The target was RNA pyrophosphohydrolase, with this sequence: MIDSDGFRPNVGIILANEAGQVLWARRINQEAWQFPQGGINDRETPEEALYRELNEEVGLEAGDVRILACTRGWLRYRLPQRLVRTHSQPLCIGQKQKWFLLRLMSDEARVRMDITSKPEFDGWRWVSYWYPLGQVVTFKREVYRRALKELAPRLLARD

Its site spanned a helical face, an exposed strand and the neighboring loops.

The starting design was a three-helix, 69-residue minibinder: NKKIIRILKEMIRILTEMMMDLDDDNEDSDEIEKIILSMHFILVQLLAYFQGIKPRVKTIEDMKREREQ

Here is the predicted structure of the unmutated complex.
């Protein structure tokens, strides 16, 4: 799972509605907000991990969404030193992420965050597309900036 | 208020296009980015005012109630 450089592969989820707003989630028992994200298992493709995490954390199924775009390469961030588990093997120093822009095709009432017995989030709201860039924790900000800029053309595309 | 809402939505869309067009190699781009994000935030707040929308977090409890209806 963790690569030779110490980075854990991960997917990020930017779920947009028809108005171009995106789902912004509050971590359970915290005043910390983020896009949903999750690790890629050893035998999963990024898209397989996307649908598993979408279901586990947001309660949606593949038929509830349409993939509009995915970032082309890995976007990496390092964890702050205080969050690095120095006694873990293998050592994880950060994450490398592929980001997916999704369009919600179903009613937003289908969103659920209590699918698993240990929810990651305790609430969510719609925010404007760029709002997360100014709000996310500092060590994730550059990854968010690059993902949001790369994916934005597909948000604006007209049929 | 329909015209104002339409104008605000278009301004927000234009700011998104400006964000995409910024040259990451320019030294001034970081400051320009901050200004555009500030404008975007202000316009989103103004749009919410005209729409009568107050930001509301949907909690797990809220989601459960919606499913039971």
């Amino acid at each position: 799972m963790i690569d030779s450089d110490g980075f854990r592969p991960n997917v990020g989820i930017i779920l947009a509605n028809e108005a171009g707003q995106v789902l912004w989630a509050r971590r359970i028992n915290q005043e910390a907000w983020q896009f949903p994200q999750g690790g890629i298992n050893d035998r999963e493709t990024p898209e397989e991990a996307l649908y598993r995490e979408l279901n586990e954390e947001v309660g949606l199924e593949a038929g509830d969404v349409r993939i509009l775009a995915c970032t082309r390469g890995w976007l990496r961030y390092r964890l702050p030193q205080r969050l690095v588990r120095t006694h873990s093997q293998p050592l994880c120093i950060g994450q490398k992420q592929k980001w997916f822009l999704l369009r919600l095709m179903s009613d937003e009432a289908r969103v659920r965050m209590d699918i698993t017995s240990k929810p990651e989030f305790d609430g969510w709201r719609w925010v404007s597309y760029w709002y997360p860039l100014g709000q996310v924790v500092t060590f994730k900000r550059e990854v968010y900036r690059r993902a949001l800029k790369e994916l934005a053309p597909r948000l604006l595309a007209r049929d | 208020n329909k015209k104002i809402i339409r104008i605000l939505k278009e301004m927000i869309r234009i700011l998104t296009e400006m964000m995409m067009d910024l040259d990451d190699d320019n030294e001034d781009s970081d400051e320009i980015e901050k200004i555009i994000l500030s404008m975007h935030f202000i316009l989103v707040q103004l749009l919410a005012y005209f729409q009568g929308i107050k930001p509301r977090v949907k909690t797990i409890e809220d989601m459960k109630r919606e499913r039971e209806q």

The binder's first two helices covered target Trp130, while the following loop and third helix lay around target Trp124. All structures and binding changes here were computational predictions, not observations. Replaced residues are always the binder's, and their contact partners the target's.

The first design was Glu10Ile+Asp24Glu+Val44Ser. Glu10 had no steady contact, loop residue Asp24 formed salt bridges with target Arg145 and Lys149, and Val44 rested on Ser128. Owing to these replacements, the predicted complex strengthened greatly, and this became the parent sequence. Glu24 kept the Lys149 bridge despite nearby target Glu142, Ser44 only grazed Ser128, and Ile10 stayed free. Binder Arg13 gained a hydrogen bond to the Leu156 backbone, but no replacement could be credited alone.

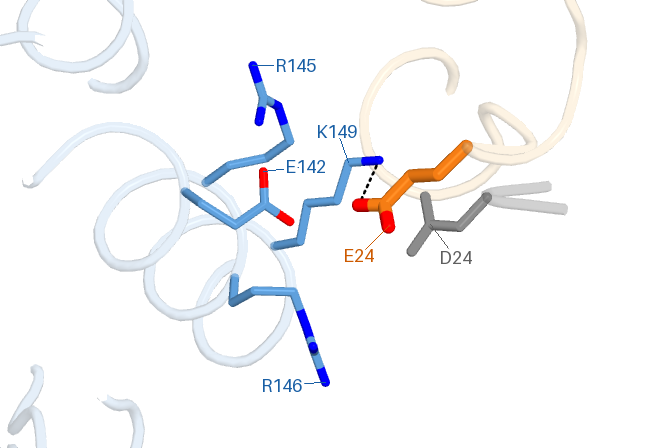
Asp24Glu near target Glu142, Arg145 and Lys149, with the old side chain gray, the new orange and the target blue. The close-ups each come from a single predicted structure, whose polar contacts are dashed; the text goes by what most predictions agree on, which may be fewer bonds.

In Arg13Met+Lys58Ser, Arg13 had bonded to target Leu156, and loop residue Lys58 had paired with Glu108. Modelling placed the design far below the parent sequence. Both polar links vanished, a plausible cause, although Ser58 kept a backbone hydrogen bond with target Trp124.

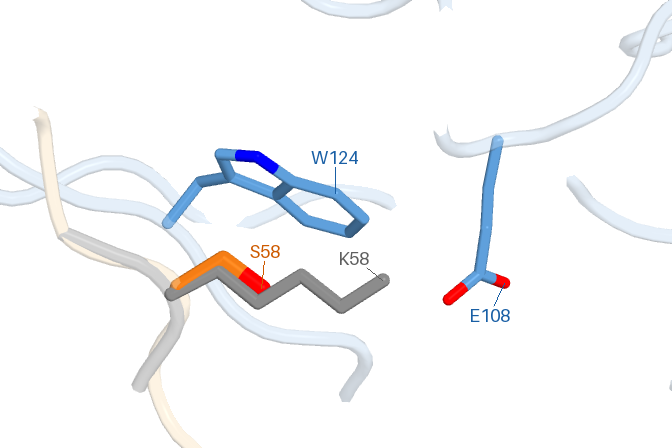
Lys58Ser beside target Glu108 and Trp124.

Arg13Gly+Glu24Tyr+Ser44Gly altered contacts with target Leu156, Lys149 and Ser128, respectively. It lowered predicted affinity sharply. Tyr24 traded the salt bridge for a hydrogen bond to Arg145, and Gly13 hardly reached Leu156. The glycines may also have destabilized their helices.

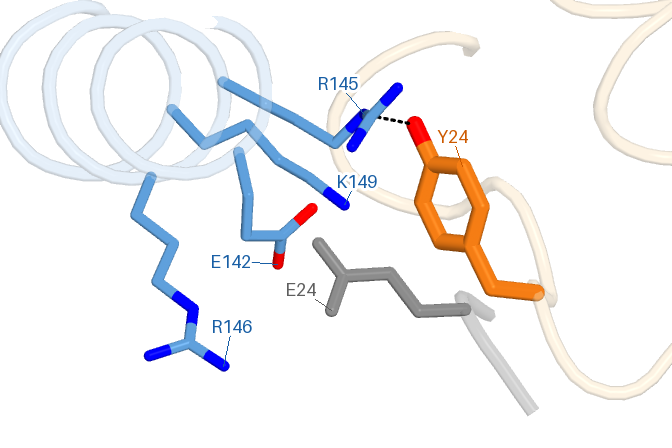
Glu24Tyr near target Glu142, Arg145 and Lys149.

In Ser44His+Arg67Trp, Ser44 had grazed target Ser128, and third-helix Arg67 had lain against Arg112. The variant was predicted to bind far less tightly than the parent sequence. Both rings settled against those same partners and a like-charge pairing disappeared, so the contacts did not explain the loss.

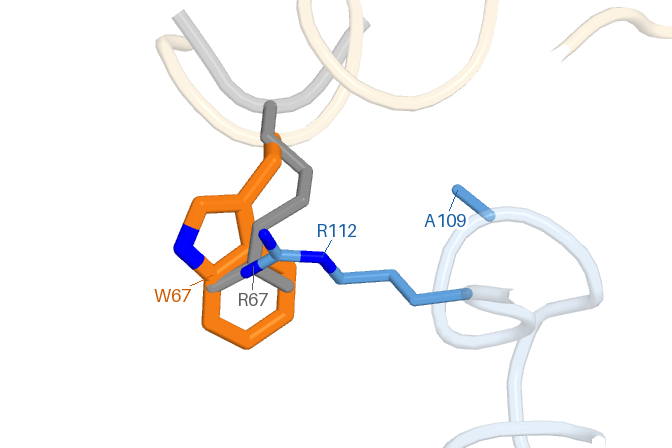
Arg67Trp beside target Ala109 and Arg112.

Glu17Pro+Glu66Phe replaced glutamates that brushed target Leu156 and Ala109. Owing to the pair, the modelled complex weakened greatly. Neither new residue held a contact, and binder Arg13 lost Leu156. Proline, lacking a backbone amide hydrogen, probably distorted the first helix.

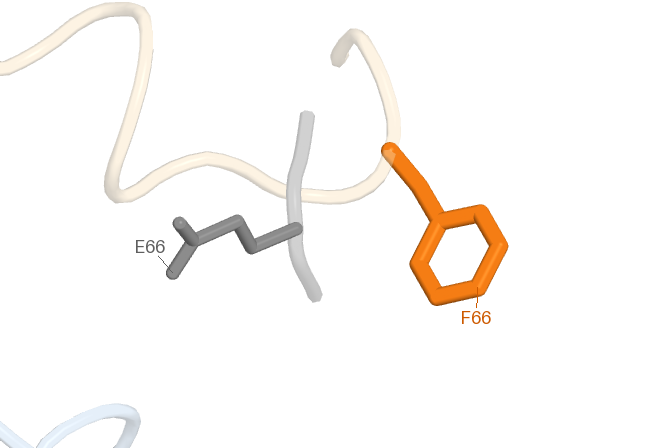
Glu66Phe, with the old binder laid onto the new pose and no target residue close enough to draw.

In Arg13Tyr+Glu33Ile, Arg13 had bonded to target Leu156, and second-helix Glu33 had formed a salt bridge with Arg145. The prediction put the design far below the parent sequence. Tyr13 still leaned on Leu156 and Ile33 skimmed Arg145, but both polar links were gone, which likely contributed.

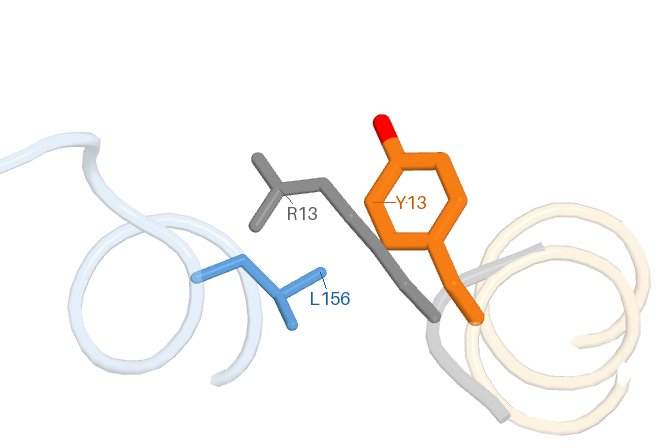
Arg13Tyr beside target Leu156.

Leu22Ile+Ser44Gln changed residues in light contact with target Lys149 and Ser128. It cut predicted affinity steeply. Ile22 remained marginal and Gln44 sat more fully against Ser128, leaving no clear explanation in the contacts.

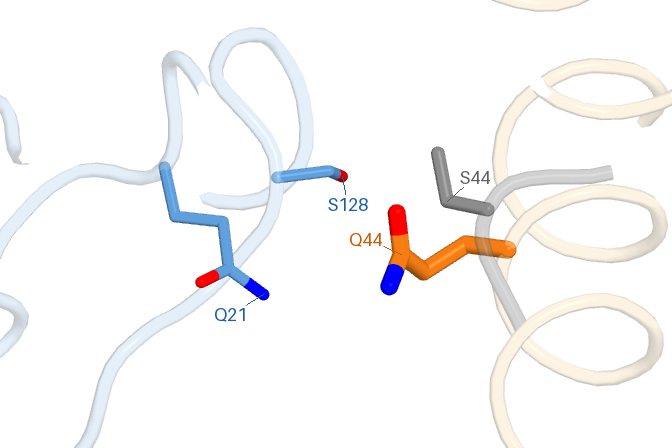
Ser44Gln near target Gln21 and Ser128.

In Leu37Ile+Pro55Thr, second-helix Leu37 had covered target Trp130 and Leu133, while loop residue Pro55 had grazed Arg125. The variant was predicted to bind more tightly and became the parent sequence. Ile37 kept both hydrophobic partners, Thr55 made a backbone hydrogen bond to Arg125, and binder Glu33 and His40 gained packing. A snugger helix or a better-anchored loop could have accounted for the gain.

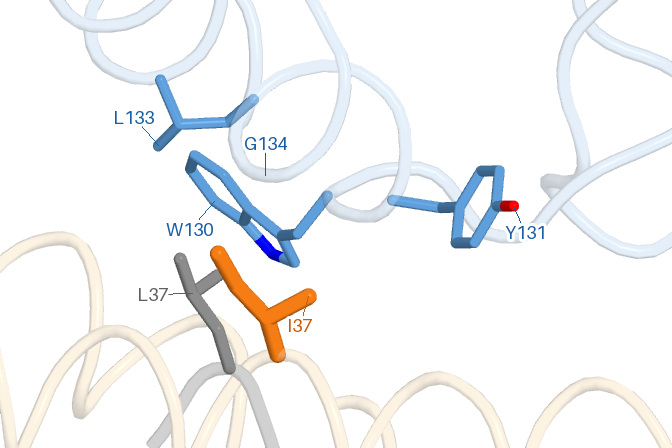
Leu37Ile against target Trp130, Tyr131 and Leu133.

In Val57Ile+Ile60Arg, Val57 had touched target Trp33 and Arg125, and third-helix Ile60 had nestled among Met113, Asp114, Pro119 and Asp122. With both replacements, the modelled complex stayed about as strong, and the parent sequence was kept. Ile57 met Arg26 and Trp33, while Arg60 retained only Asp122, including their backbone bond. New contacts with target Gln21 and Ala19 may have compensated.

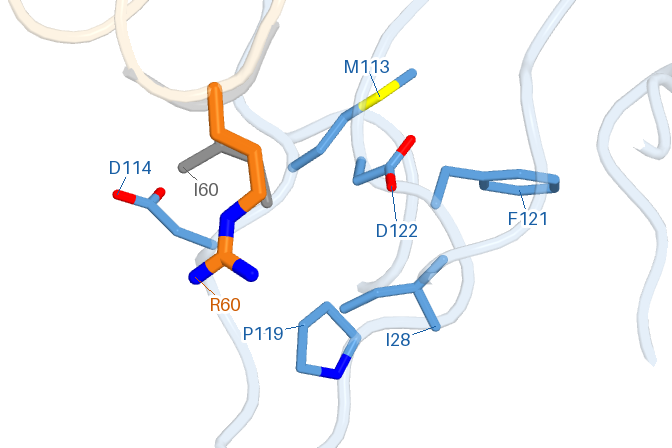
Ile60Arg among target Met113, Asp114, Pro119 and Asp122.

Glu24Ala+Phe41Ile+Thr55Leu changed residues engaging target Lys149, Tyr131 and Arg125, respectively. Modelling ranked it below the parent sequence. Ile41 kept Tyr131 and Leu55 found Trp126, but the Lys149 salt bridge and Arg125 hydrogen bond were lost, perhaps outweighing the new packing.

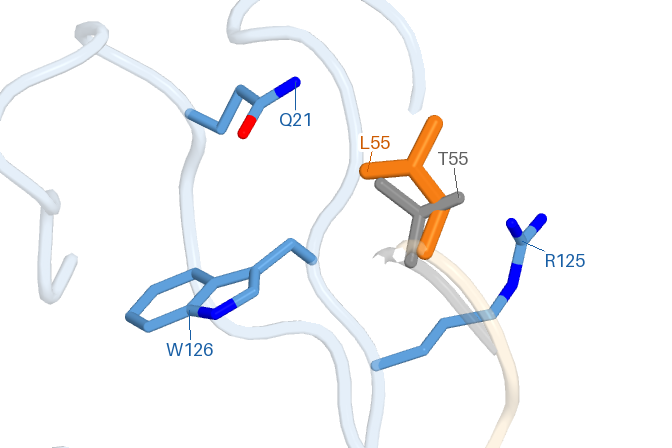
Thr55Leu near target Gln21, Arg125 and Trp126.

Glu24Asp+Ile37Leu restored two starting residues, where Glu24 had paired with target Lys149 and Ile37 had covered Trp130 and Leu133. It lowered predicted affinity. Those contacts survived, but binder Glu33 and His40 lost the packing gained earlier. Since Thr55 remained, this hinted that Ile37 helped seat the helix, though Asp24 could also have mattered.

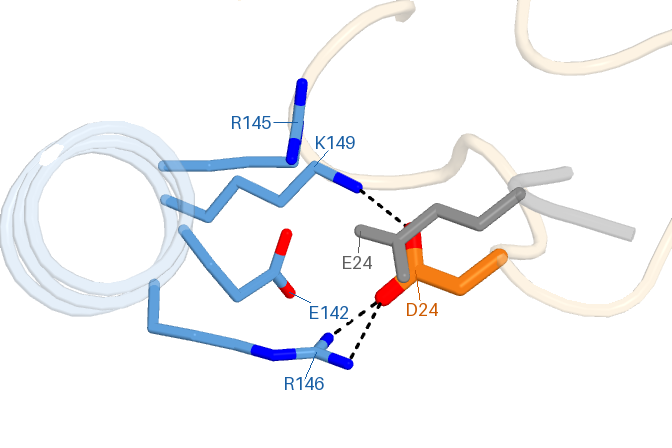
Glu24Asp near target Glu142, Arg145 and Lys149.

In Ala48His+Ile53Asn+Lys64Tyr, loop residue Ile53 had rested on target Trp126, while Ala48 and Lys64 had brushed Gln21 and Asp114. The variant was expected to bind far less tightly than the parent sequence. His48 hydrogen-bonded to Gln21, but Asn53 and Tyr64 held no contact. Losing hydrophobic cover on Trp126 was one likely cost.

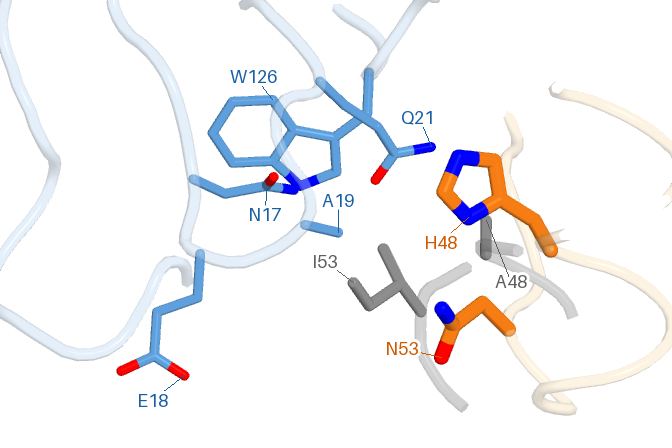
Ile53Asn and Ala48His near target Ala19, Gln21 and Trp126.

Met19Trp+His40Leu replaced two residues lying against target Trp130, with His40 also touching Ser128 and Tyr129. Owing to the pair, the computed complex weakened greatly. Trp19 extended to Arg145 and Lys149, Leu40 kept only Trp130, and binder Thr16 lost its hydrogen bond to Trp130. The bulkier ring may have disturbed this central fit.

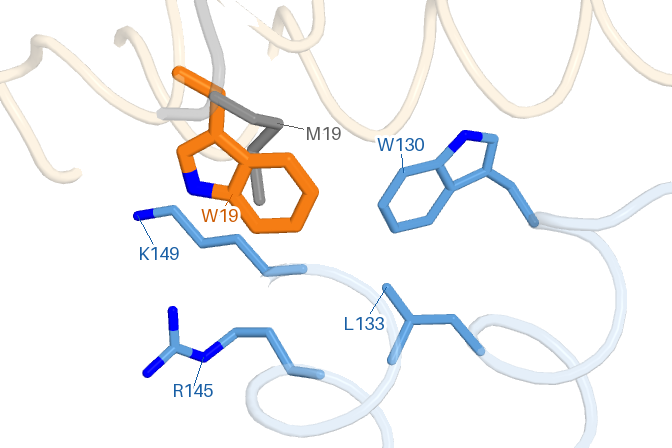
Met19Trp near target Trp130, Leu133, Arg145 and Lys149, with the old binder laid onto the new pose.

In Phe41Arg+Lys58Tyr+Arg67Lys, Phe41 had leaned on target Tyr131, while Lys58 and Arg67 had formed salt bridges with Glu108 and Asp114. The prediction placed it below the parent sequence. Arg41 sat near positively charged Arg125, Tyr58 hydrogen-bonded to Glu108, and Lys67 only skimmed Arg112. Repulsion and the lost salt bridges probably contributed.

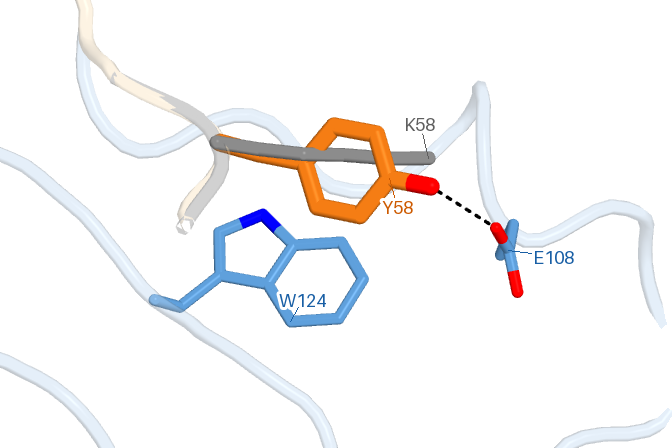
Lys58Tyr beside target Glu108 and Trp124.

Arg13Lys+Ser44Asp changed residues that by then simply rested on target Leu156 and Ser128. It left predicted affinity about unchanged and was not carried forward. Lys13 loosened from Leu156, while Asp44 added a hydrogen bond to Gln21, possibly an even trade.

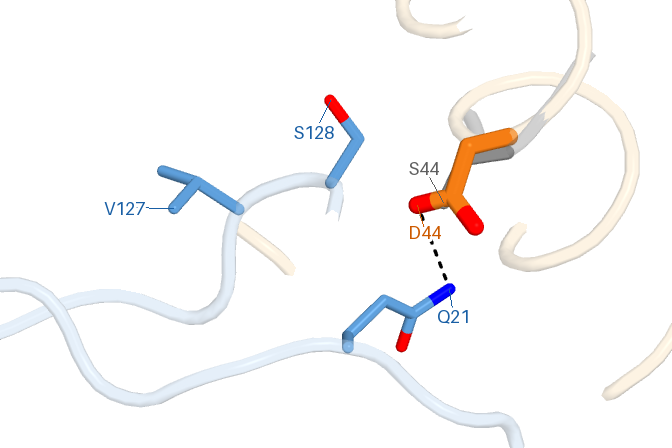
Ser44Asp near target Gln21, Val127 and Ser128.

In Arg13Gln+Met63Leu, Arg13 had touched target Leu156, and third-helix Met63 had spanned Val111, Arg112, Met113 and Trp124. The variant was predicted to bind about as tightly as the parent sequence, which was retained. Both new residues made only glancing contacts, suggesting some tolerance at these positions.

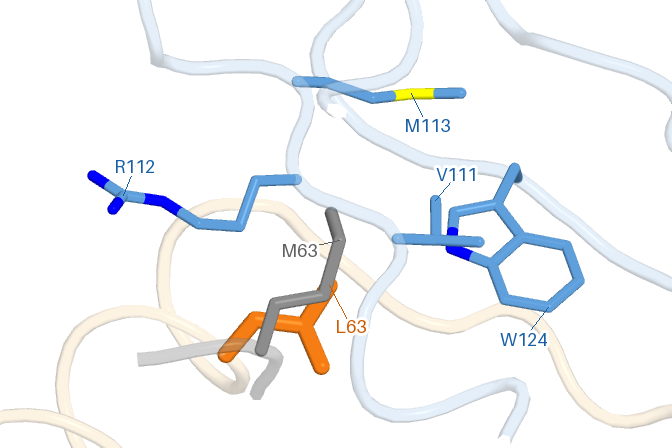
Met63Leu among target Val111, Arg112, Met113 and Trp124.

Leu47Ile+Glu66Asp replaced residues that grazed target Ala19 and Ala109. With them, the modelled complex held about as before, and the parent sequence stood. Ile47 still brushed Ala19 and Asp66 had no steady partner, consistent with conservative changes at the rim.

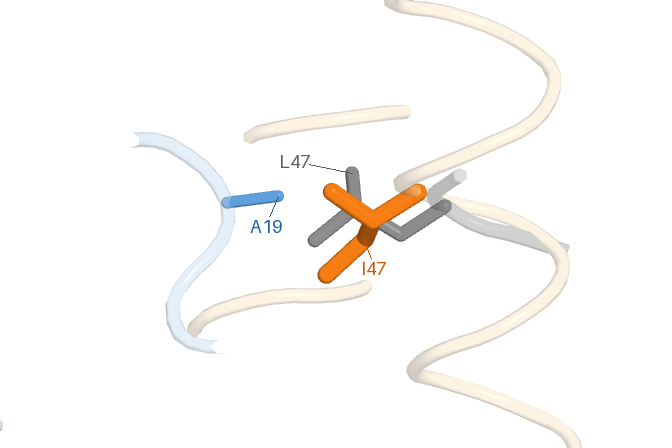
Leu47Ile beside target Ala19.

In Lys9Arg+Arg56Gln, first-helix Lys9 had no steady contact, and loop residue Arg56 had skimmed target Trp124 and Arg125. Modelling placed the design roughly level with the parent sequence, and it was not adopted. Arg9 approached like-charged target Arg158 and Gln56 kept the light contacts, so both positions seemed peripheral.

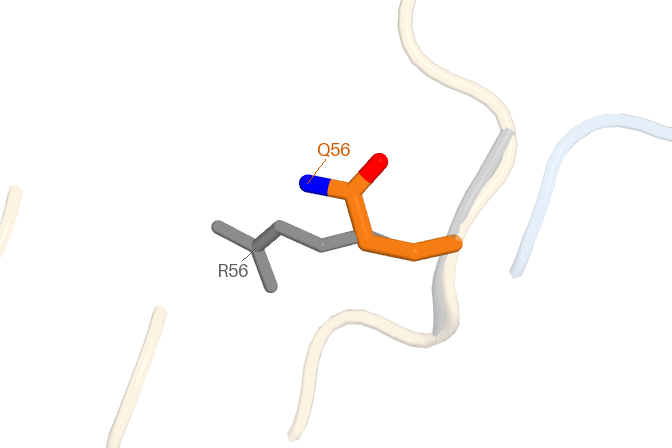
Arg56Gln, with no target residue close enough to draw.

In Leu47Ser+Lys58Glu, Leu47 had brushed target Ala19 and Lys58 had paired with Glu108. The replacements lowered predicted affinity. Ser47 lost contact, and Glu58 kept the backbone bond to Trp124 but not the salt bridge. Reversing the charge opposite an acidic partner was the likely cost.

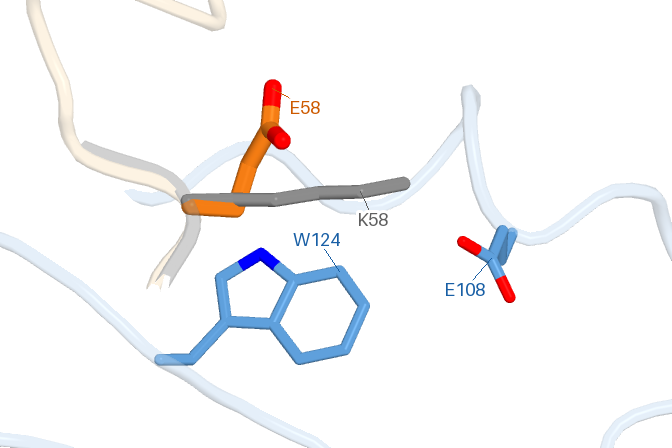
Lys58Glu beside target Glu108 and Trp124.

The best design overall carried Glu10Ile+Asp24Glu+Leu37Ile+Val44Ser+Pro55Thr and was predicted to bind far better than the start.

Its sequence was: NKKIIRILKIMIRILTEMMMDLDEDNEDSDEIEKIIISMHFILSQLLAYFQGIKTRVKTIEDMKREREQ

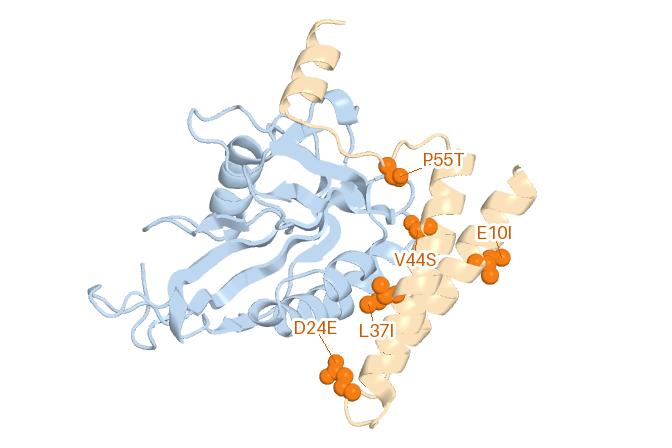
The final complex, with the target pale blue, the binder pale orange and side chains differing from the start as orange spheres.

Because replacements always came in groups, preferences at single positions remained inferences. The predictions favored a close fit around target Trp130, made by hydrogen-bonding Thr16, hydrophobic Met19 and Ile37, and the His40 ring of the binder. They also favored nonpolar binder residues on exposed target aromatics, with Phe41 on Tyr131 and Ile53 on Trp126. Backbone hydrogen bonds tied binder positions 55, 58 and 60 to the target strand. Around these, the preferred designs matched charges: binder Glu24 and Glu33 with target Lys149 and Arg145, and binder Lys58 and Arg67 with target Glu108 and Asp114.

The predictions tolerated lysine or glutamine in place of binder Arg13, and a short polar serine or aspartate at 44. They disfavored designs that removed the salt bridges, put proline or glycine within helices, placed larger histidine or glutamine at 44, or disturbed the fit around target Trp130.